User: The target is the sulfur carrier protein CysO from Chloroflexota: MAKVRLAPVLRSFAGGSKIVNAQGDTLGALLTNLYQSYPSLKEQIQPEQELSRFVNVYVDDQDVRYLQGLETPVSESATVTLLPAMAGGR

The starting design is a 94-residue minibinder: SIKDDMIALFESFLGQFNFSEDDIRRLMERFGNHLDSFISEVIKNGLDLKQIKELARKILNRVVEEVGGVSIDEGEIDDFAVYLANWLLDRLRQ

Predicted structure:
């Protein structure tokens, strides 16, 4: 199972947890699995079919926008980090 | 410029905490040369994501220590370092 790190603003949607586990061979599958455990996270991360523009997603510190997005492969040893988009950046 | 945009990112990040706007402005004035050196080192040495993240963490820790009186969780520093490293690499690809 991969580890999912949650920025503080997201932790209340996962019972206050900083890190949760999820399963999936791709980012999309992993996120779907995550939402089964924490349905409130879906509205924050992926309210439609695509990732919210207000959340950045990293697989092993690499921004998935420069990988394969939701199709990015996720190994069992990977860490997925979910951060809010910064106001002065993208 | 890349430096000016990076300053804006630092200001946005620091603004989430109990820094006054004057403190943030003074910090960015003092750390401007460090940001130039950071960008130059990345370009000159062709640093990878892990190396850039580590340098970004070092700069962030120095900025936070300089003001004092405000504590930022290590996880938040790590998260911003990840963001900044990816942002810088993206800007340099363009």
């Amino acid at each position: 199972m991969a580890k999912v790190r949650l920025a503080p603003v997201l932790r209340s949607f996962a019972g206050g947890s900083k890190i949760v586990n999820a399963q999936g061979d791709t980012l999309g599958a992993l996120l779907t699995n995550l939402y089964q455990s924490y349905p409130s996270l879906k509205e924050q991360i992926q309210p439609e079919q695509e990732l919210s523009r207000f959340v950045n997603v990293y697989v092993d510190d690499q921004d998935v926008r420069y990988l394969q997005g939701l199709e990015t492969p996720v190994s069992e040893s990977a860490t997925v980090t979910l951060l809010p988009a910064m106001a002065g950046g993208r | 410029s890349i430096k000016d945009d990076m300053i804006a990112l630092f200001e946005s990040f620091l603004g989430q905490f109990n820094f006054s706007e004057d403190d943030i402005r003074r910090l960015m004035e003092r750390f401007g040369n460090h940001l130039d050196s950071f960008i130059s080192e990345v370009i000159k040495n062709g640093l990878d994501l892990k190396q850039i993240k580590e340098l970004a963490r070092k700069i962030l820790n120095r900025v936070v220590e300089e003001v004092g009186g405000v504590s930022i969780d290590e996880g938040e520093i790590d998260d911003f370092a990840v963001y900044l490293a990816n942002w810088l690499l993206d800007r340099l690809r363009q």

Where do they meet?

Advisor: The site spans the target's strand residues R5, Y58 and L83, the loop around D61 to Y66, and the tail from M86 onward. Binder helix 4 supplies most of the contacts, with helix 3 beside target D61 and Q62 and helix 1 beside the tail. Every structure and binding outcome here is computed, and none is measured.

User: What does L9I+Q16M do?

Advisor: It is predicted to boost binding and becomes the reference, the design that subsequent mutations build on and are compared with. In binder helix 1, M16 rests against target M86, which glutamine only grazes, while I9 gives up leucine's contact with target G88. Binder Y83 and D90 lose their bonds to target R90. Pairing two nonpolar methionines plausibly helps, but neither mutation is tested alone.

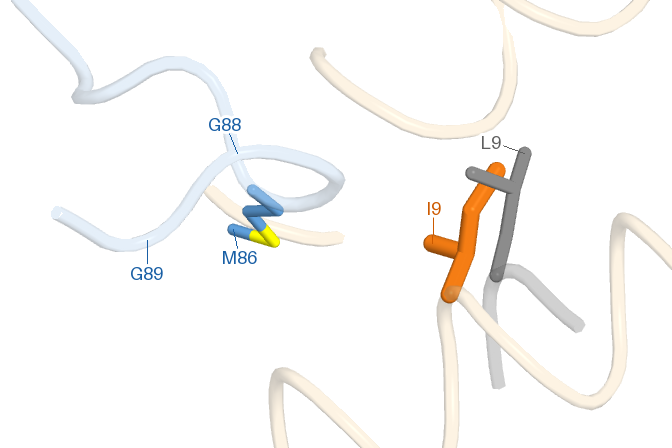
L9I near target M86, G88 and G89, with the old side chain gray, the new one orange and target residues blue. Only one of the repeated predictions is pictured each time, with dashes for its possible hydrogen bonds; the discussion ignores those that don't recur across predictions.

User: And F10L?

Advisor: This mutation is predicted to be helpful and joins the reference. Neither phenylalanine nor leucine at this helix 1 position keeps a contact with the target, so the contacts do not explain the gain.

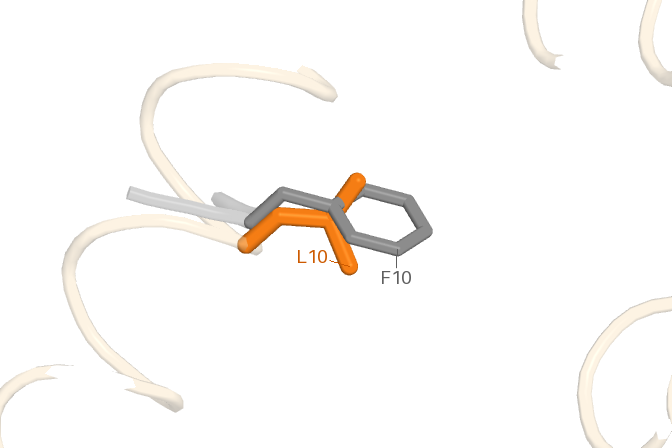
F10L, with no target residue near enough to draw.

User: How does L49K+K53R+F80R+D90E fare?

Advisor: It is predicted to diminish binding sharply, and the reference stands. The mutant has no reliable docked structure. In the reference, binder L49 lies against target D61 and Q62, binder K53 pairs with target D61, and binder F80 and D90 meet target M86 and Y66, respectively. Replacing two nonpolar side chains with charged ones may spoil that fit, though no single mutation can be blamed.

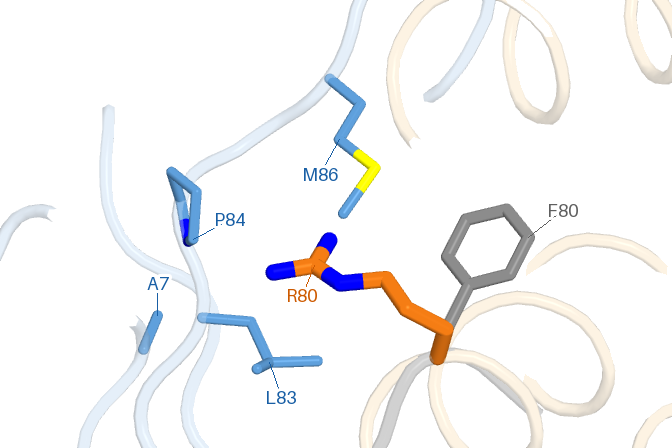
F80R overlaid on the reference pose, near target A7, L83, P84 and M86.

User: What about F19L+V82I?

Advisor: The pair is predicted to boost binding and is carried forward. Binder I82 sits against target Y58 and D61 as valine does, and its extra carbon may fill the space better. Binder position 19 has no lasting target contact either way. Elsewhere, binder S12 gains contact with target M86 and a hydrogen bond to the target's A87 backbone, binder M16 reaches target P8, and binder F80 leaves target M86. Either mutation could be responsible.

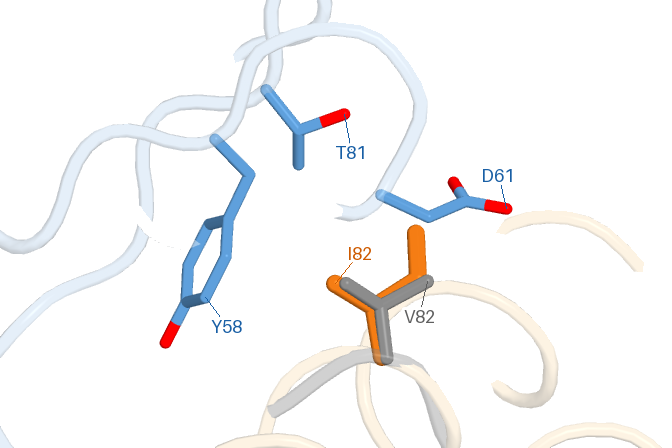
V82I beside target Y58, D61 and T81.

User: What happens with N86M+R93H?

Advisor: This mutant is predicted to be very harmful and is dropped. It cannot be placed on the target with confidence. Binder N86 normally nestles against target Y58 and D63 and hydrogen bonds to the target backbone at D61 and D63, whereas binder R93 only brushes target Y66. Methionine cannot reproduce those bonds, making it the likelier cause.

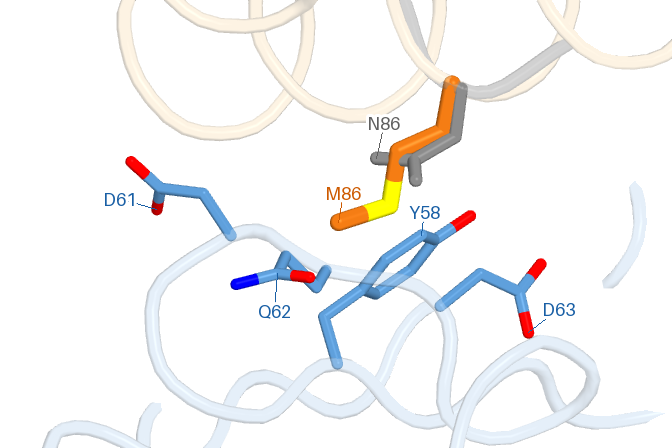
N86M overlaid on the reference pose, near target Y58, D61, Q62 and D63.

User: And F38L?

Advisor: It is predicted to be harmless, leaving binding about the same, and the reference keeps F38. This helix 2 position has no persistent target contact with either side chain.

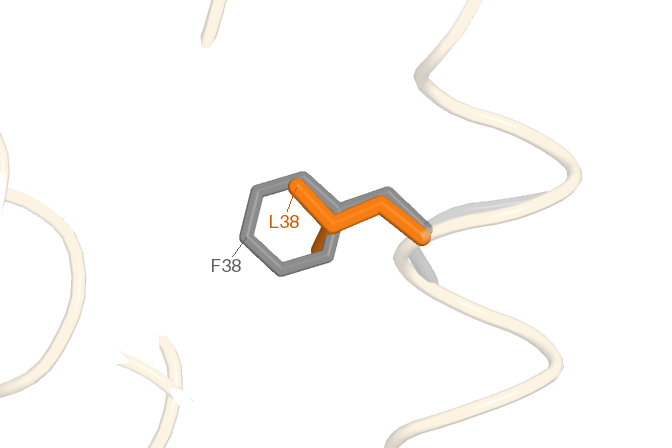
F38L, with no target residue within drawing range.

User: What does E76W+Y83W+W87Q+D90L do?

Advisor: It is predicted to diminish binding greatly, so the reference is unchanged. No dependable pose emerges. The mutations remove binder E76's salt bridge to target R11 and binder D90's hydrogen bond to target Y66. They also alter binder Y83, which holds target L83 and M86, and binder W87, which skims the target's tail. Their effects cannot be separated.

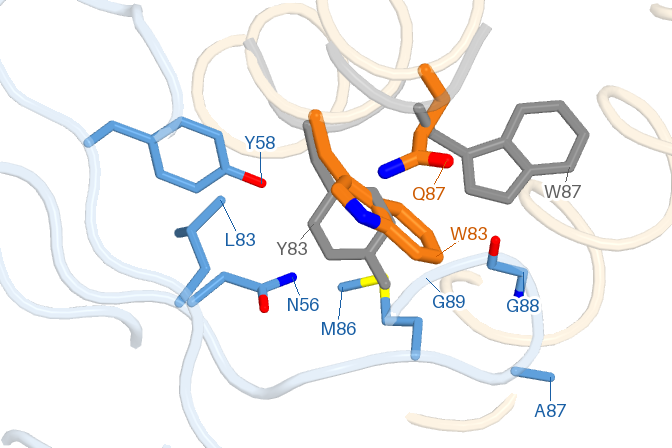
Y83W+W87Q near target N56, Y58, L83 and M86 to G89.

User: How about F13Q+I82W?

Advisor: The combination is predicted to be severely harmful and is set aside. Its docking is uncertain. Glutamine removes the ring that binder F13 rests on target M86, and tryptophan may be too bulky for isoleucine's place against target Y58 and D61.

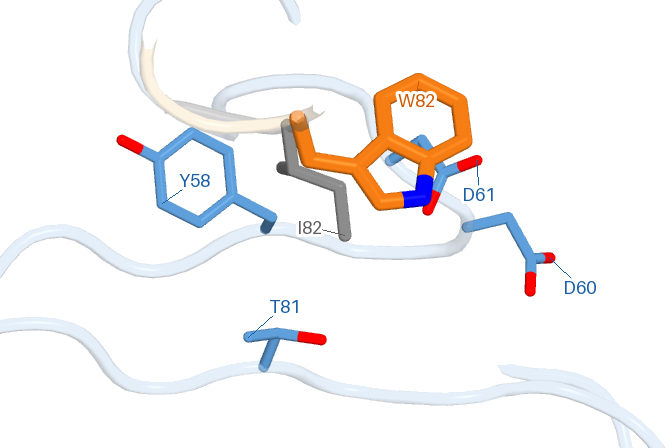
I82W overlaid on the reference pose, near target Y58, D60, D61 and T81.

User: And E11D+I52T+Y83K+D90A?

Advisor: These are predicted to diminish binding substantially, and none is kept. The binder adopts a different pose. Binder K83 abandons tyrosine's contacts with target L83 and M86 for a salt bridge to target D61, close to the like charge of target R5. Binder D11 now meets target M86 and R90, binder A90 touches target Y66 without a hydrogen bond, and binder position 52 stays off the interface. Losing the tyrosine may drive the rearrangement.

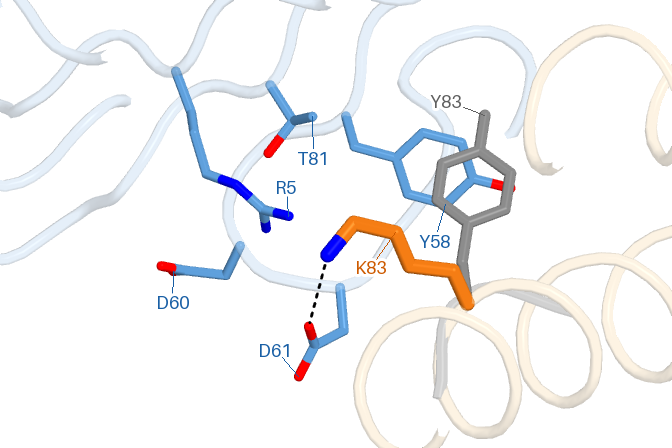
Y83K near target R5, Y58, D61 and T81, with the old binder overlaid on the new pose.

User: What about F17I+D73G?

Advisor: It is predicted to be harmful, and the reference holds. Binder loop residues F17 and D73 lightly touch target P8 and K18, respectively, and their replacements do not. Binder M16 also loses target P8, suggesting that nonpolar cover on this proline is useful.

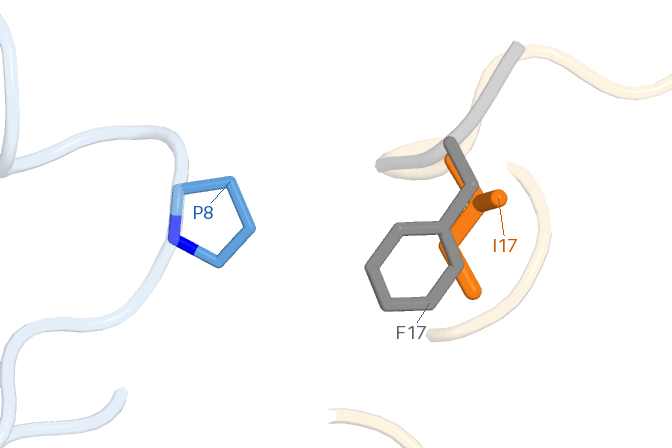
F17I beside target P8.

User: How does D5S+L49H+Y83N+D90L turn out?

Advisor: The set is predicted to diminish binding steeply and is discarded. Binder N83 still touches target M86 but lacks tyrosine's backbone hydrogen bond and its contact with target L83. Hydrogen bonds to target Y66 and A87 vanish, as does binder position 5's contact with target G88. Added contacts, from binder H49 to target D61 and binder E76 to target P8, apparently do not compensate.

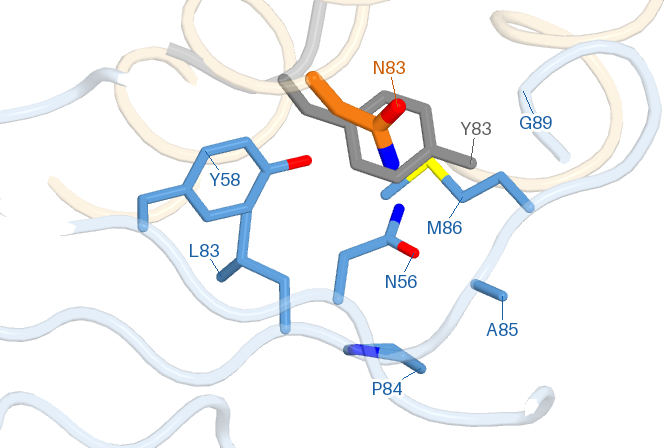
Y83N near target N56, Y58, L83 and M86.

User: And E76K+I82V?

Advisor: This pair is predicted to be highly harmful and is not adopted. There is no trustworthy pose. Lysine puts a positive charge where binder E76 pairs with positive target R11. Since earlier designs dock with V82, repulsion is the stronger suspect, although valine may contribute.

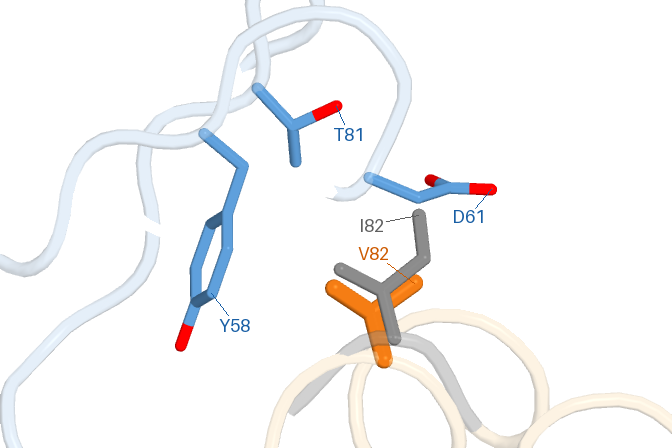
I82V beside target Y58, D61 and T81.

User: What does I82H do alone?

Advisor: It is predicted to diminish binding drastically, so the reference retains I82. This one mutation leaves the binder without a convincing placement. Histidine's flat, polar ring probably fits against target Y58 and D61 less well than a compact, branched hydrocarbon does.

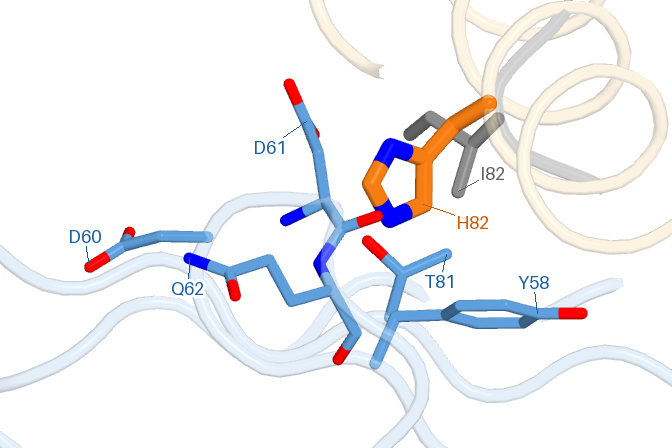
I82H overlaid on the reference pose, near target Y58, D61 and T81.

User: And D5H+D73Q+I82M+D90F?

Advisor: The mutant is predicted to be very harmful and goes no further. Binder M82 keeps target Y58 and D61 and adds target T81 and L83, yet binder F90 cannot hydrogen bond to target Y66. Binder positions 5, 16 and 73 lose target G88, P8 and K18, respectively, and binder G75 loses its backbone hydrogen bond to target R5. Wider reach at one position need not improve the whole interface.

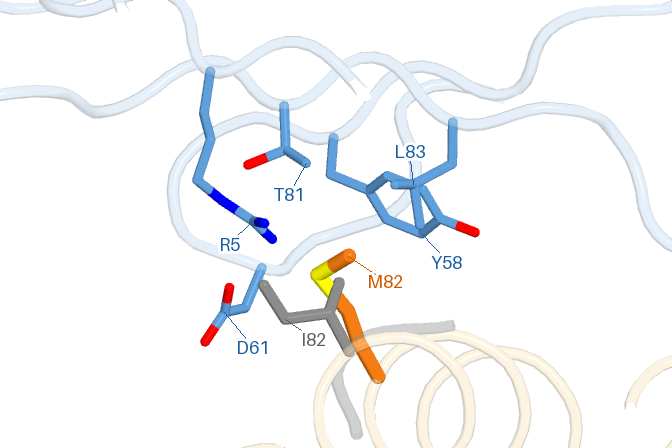
I82M among target R5, Y58, D61, T81 and L83.

User: What comes of F13Y+F17H?

Advisor: It is predicted to diminish binding strongly, leaving the reference as it is. Binder Y13 still lies on target M86, but binder H17 lacks phenylalanine's light touch on target P8, and binder M16 loses that proline too. More polar rings may suit this nonpolar patch poorly, though the contact changes are modest for so large a drop.

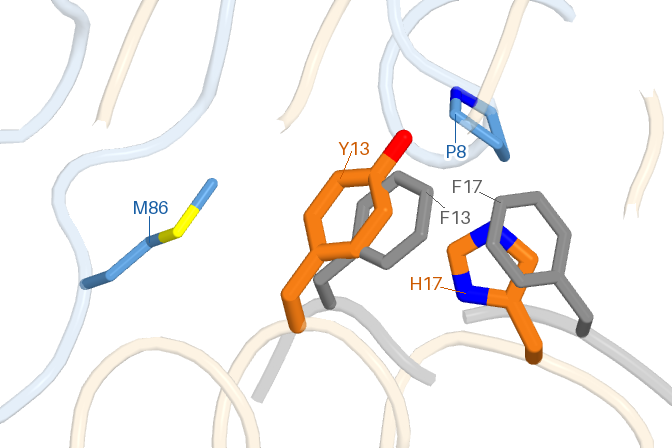
F13Y+F17H near target P8 and M86.

User: How about M28V+F38L+E76D+D90A?

Advisor: Together they are predicted to be helpful, and this mutant becomes the reference. Binder D76 preserves the salt bridge to target R11 with a shorter side chain. Binder A90 stays against target Y66 without aspartate's hydrogen bond, so that bond appears dispensable. Binder positions 28 and 38 remain off the interface. The contacts do not reveal the source of the gain.

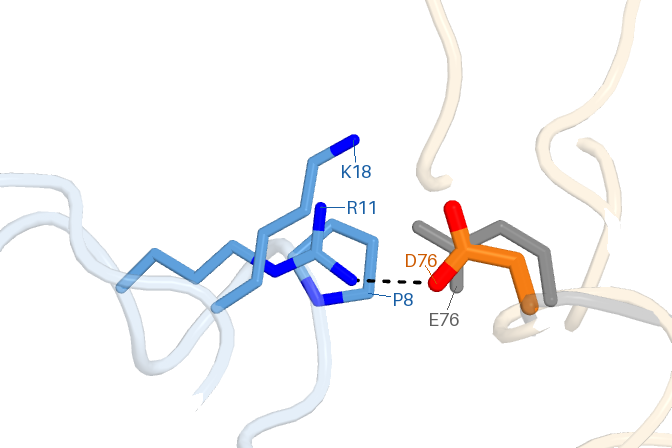
E76D near target P8, R11 and K18.

User: And I9F+M16Q?

Advisor: They are predicted to diminish binding greatly and are not retained. Binder M16 packs against target P8, V9 and P84, a nonpolar patch that glutamine merely skims. Binder position 9 shifts from target G88 to target M86, while binder Y83 loses target L83 and its hydrogen bond to the target's M86 backbone. Both poorer packing and crowding by phenylalanine could contribute.

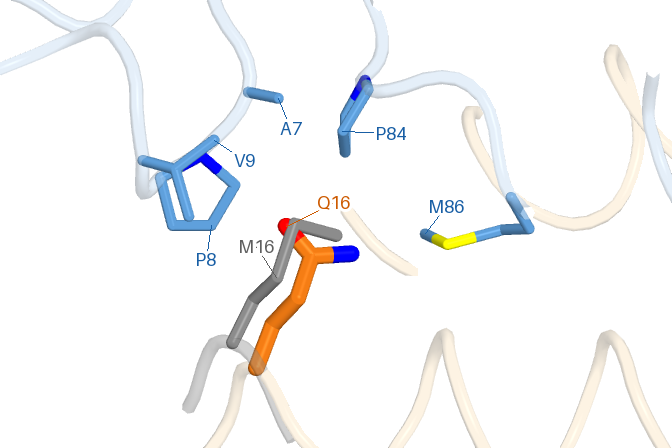
M16Q near target A7, P8, V9, P84 and M86.

User: What does D5S+N86Y do?

Advisor: It is predicted to be strongly harmful, and the reference stays. Binder Y86 spreads onto target Q62 and Y66 and keeps the hydrogen bond to the target's D63 backbone, but loses the one to target D61. Binder L49, G75 and A90 also lose contacts. Binder position 5 grazes target G88 either way, so the bulky tyrosine is the more plausible cause.

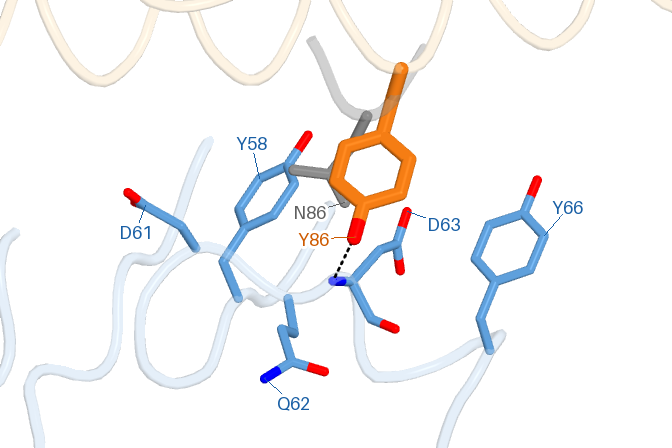
N86Y among target Y58, D61, Q62, D63 and Y66.

User: And G75W+D79V?

Advisor: This pair is predicted to diminish binding sharply and is left out. Binder W75 leans on target R5 and I19 but lacks glycine's backbone hydrogen bond to that arginine. Binder V79 touches target R5 and L83 but cannot form aspartate's salt bridge. Binder D78 gains a bridge to target R5, apparently too little to replace the lost polar contacts.

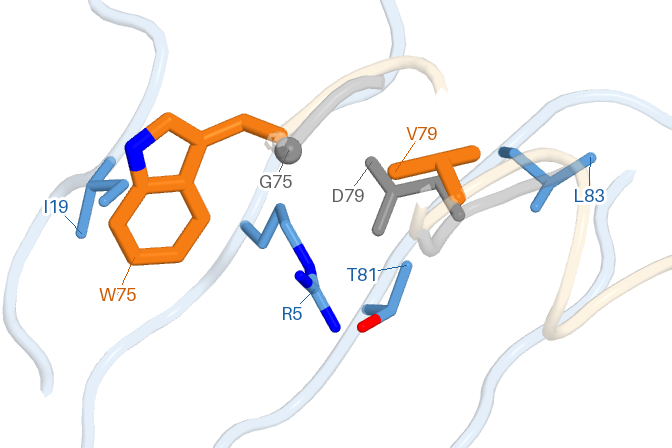
G75W+D79V near target R5, I19, T81 and L83.

User: Which design is best overall?

Advisor: It carries L9I+F10L+Q16M+F19L+M28V+F38L+E76D+V82I+D90A, which together are predicted to boost binding greatly over the start, with a confidently modelled interface. Its sequence is: SIKDDMIAILESFLGMFNLSEDDIRRLVERFGNHLDSLISEVIKNGLDLKQIKELARKILNRVVEEVGGVSIDEGDIDDFAIYLANWLLARLRQ

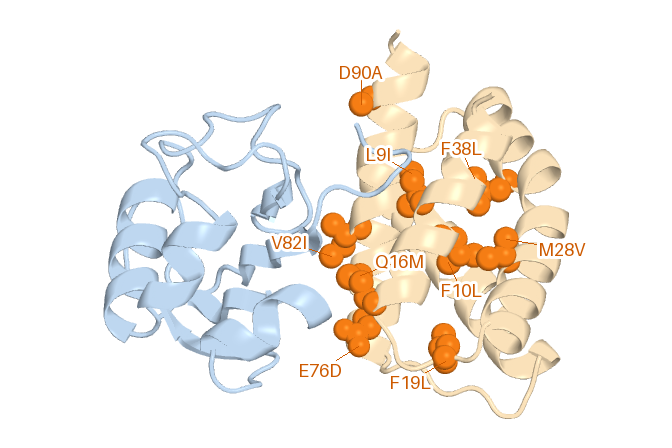
The final complex, with the target pale blue, the binder pale orange and side chains that differ from the start as orange spheres.

User: What does this target want from a binder?

Advisor: The predictions favor a closely fitted helix 4. Binder position 82 suits a compact, branched nonpolar residue against target Y58 and D61. Binder N86 offers a small amide to the target backbone at D61 and D63, and aromatic binder Y83 and W87 hold the target's tail. Acids at binder positions 76 and 79 pair with target R11 and R5, and binder G75 adds a backbone hydrogen bond. Alanine suffices against target Y66.

Around that helix, they favor nonpolar binder F13, M16 and F17 over target M86, P8, V9 and P84, with binder L49 beside target Q62 and positive binder K53 at target D61.

They disfavor histidine at binder position 82. Less certainly, because those mutations come in groups, they also disfavor extra bulk at binder positions 75, 82 and 86, replacing binder Y83, removing the acids that face the target's arginines, and putting polar groups over the patch around target P8.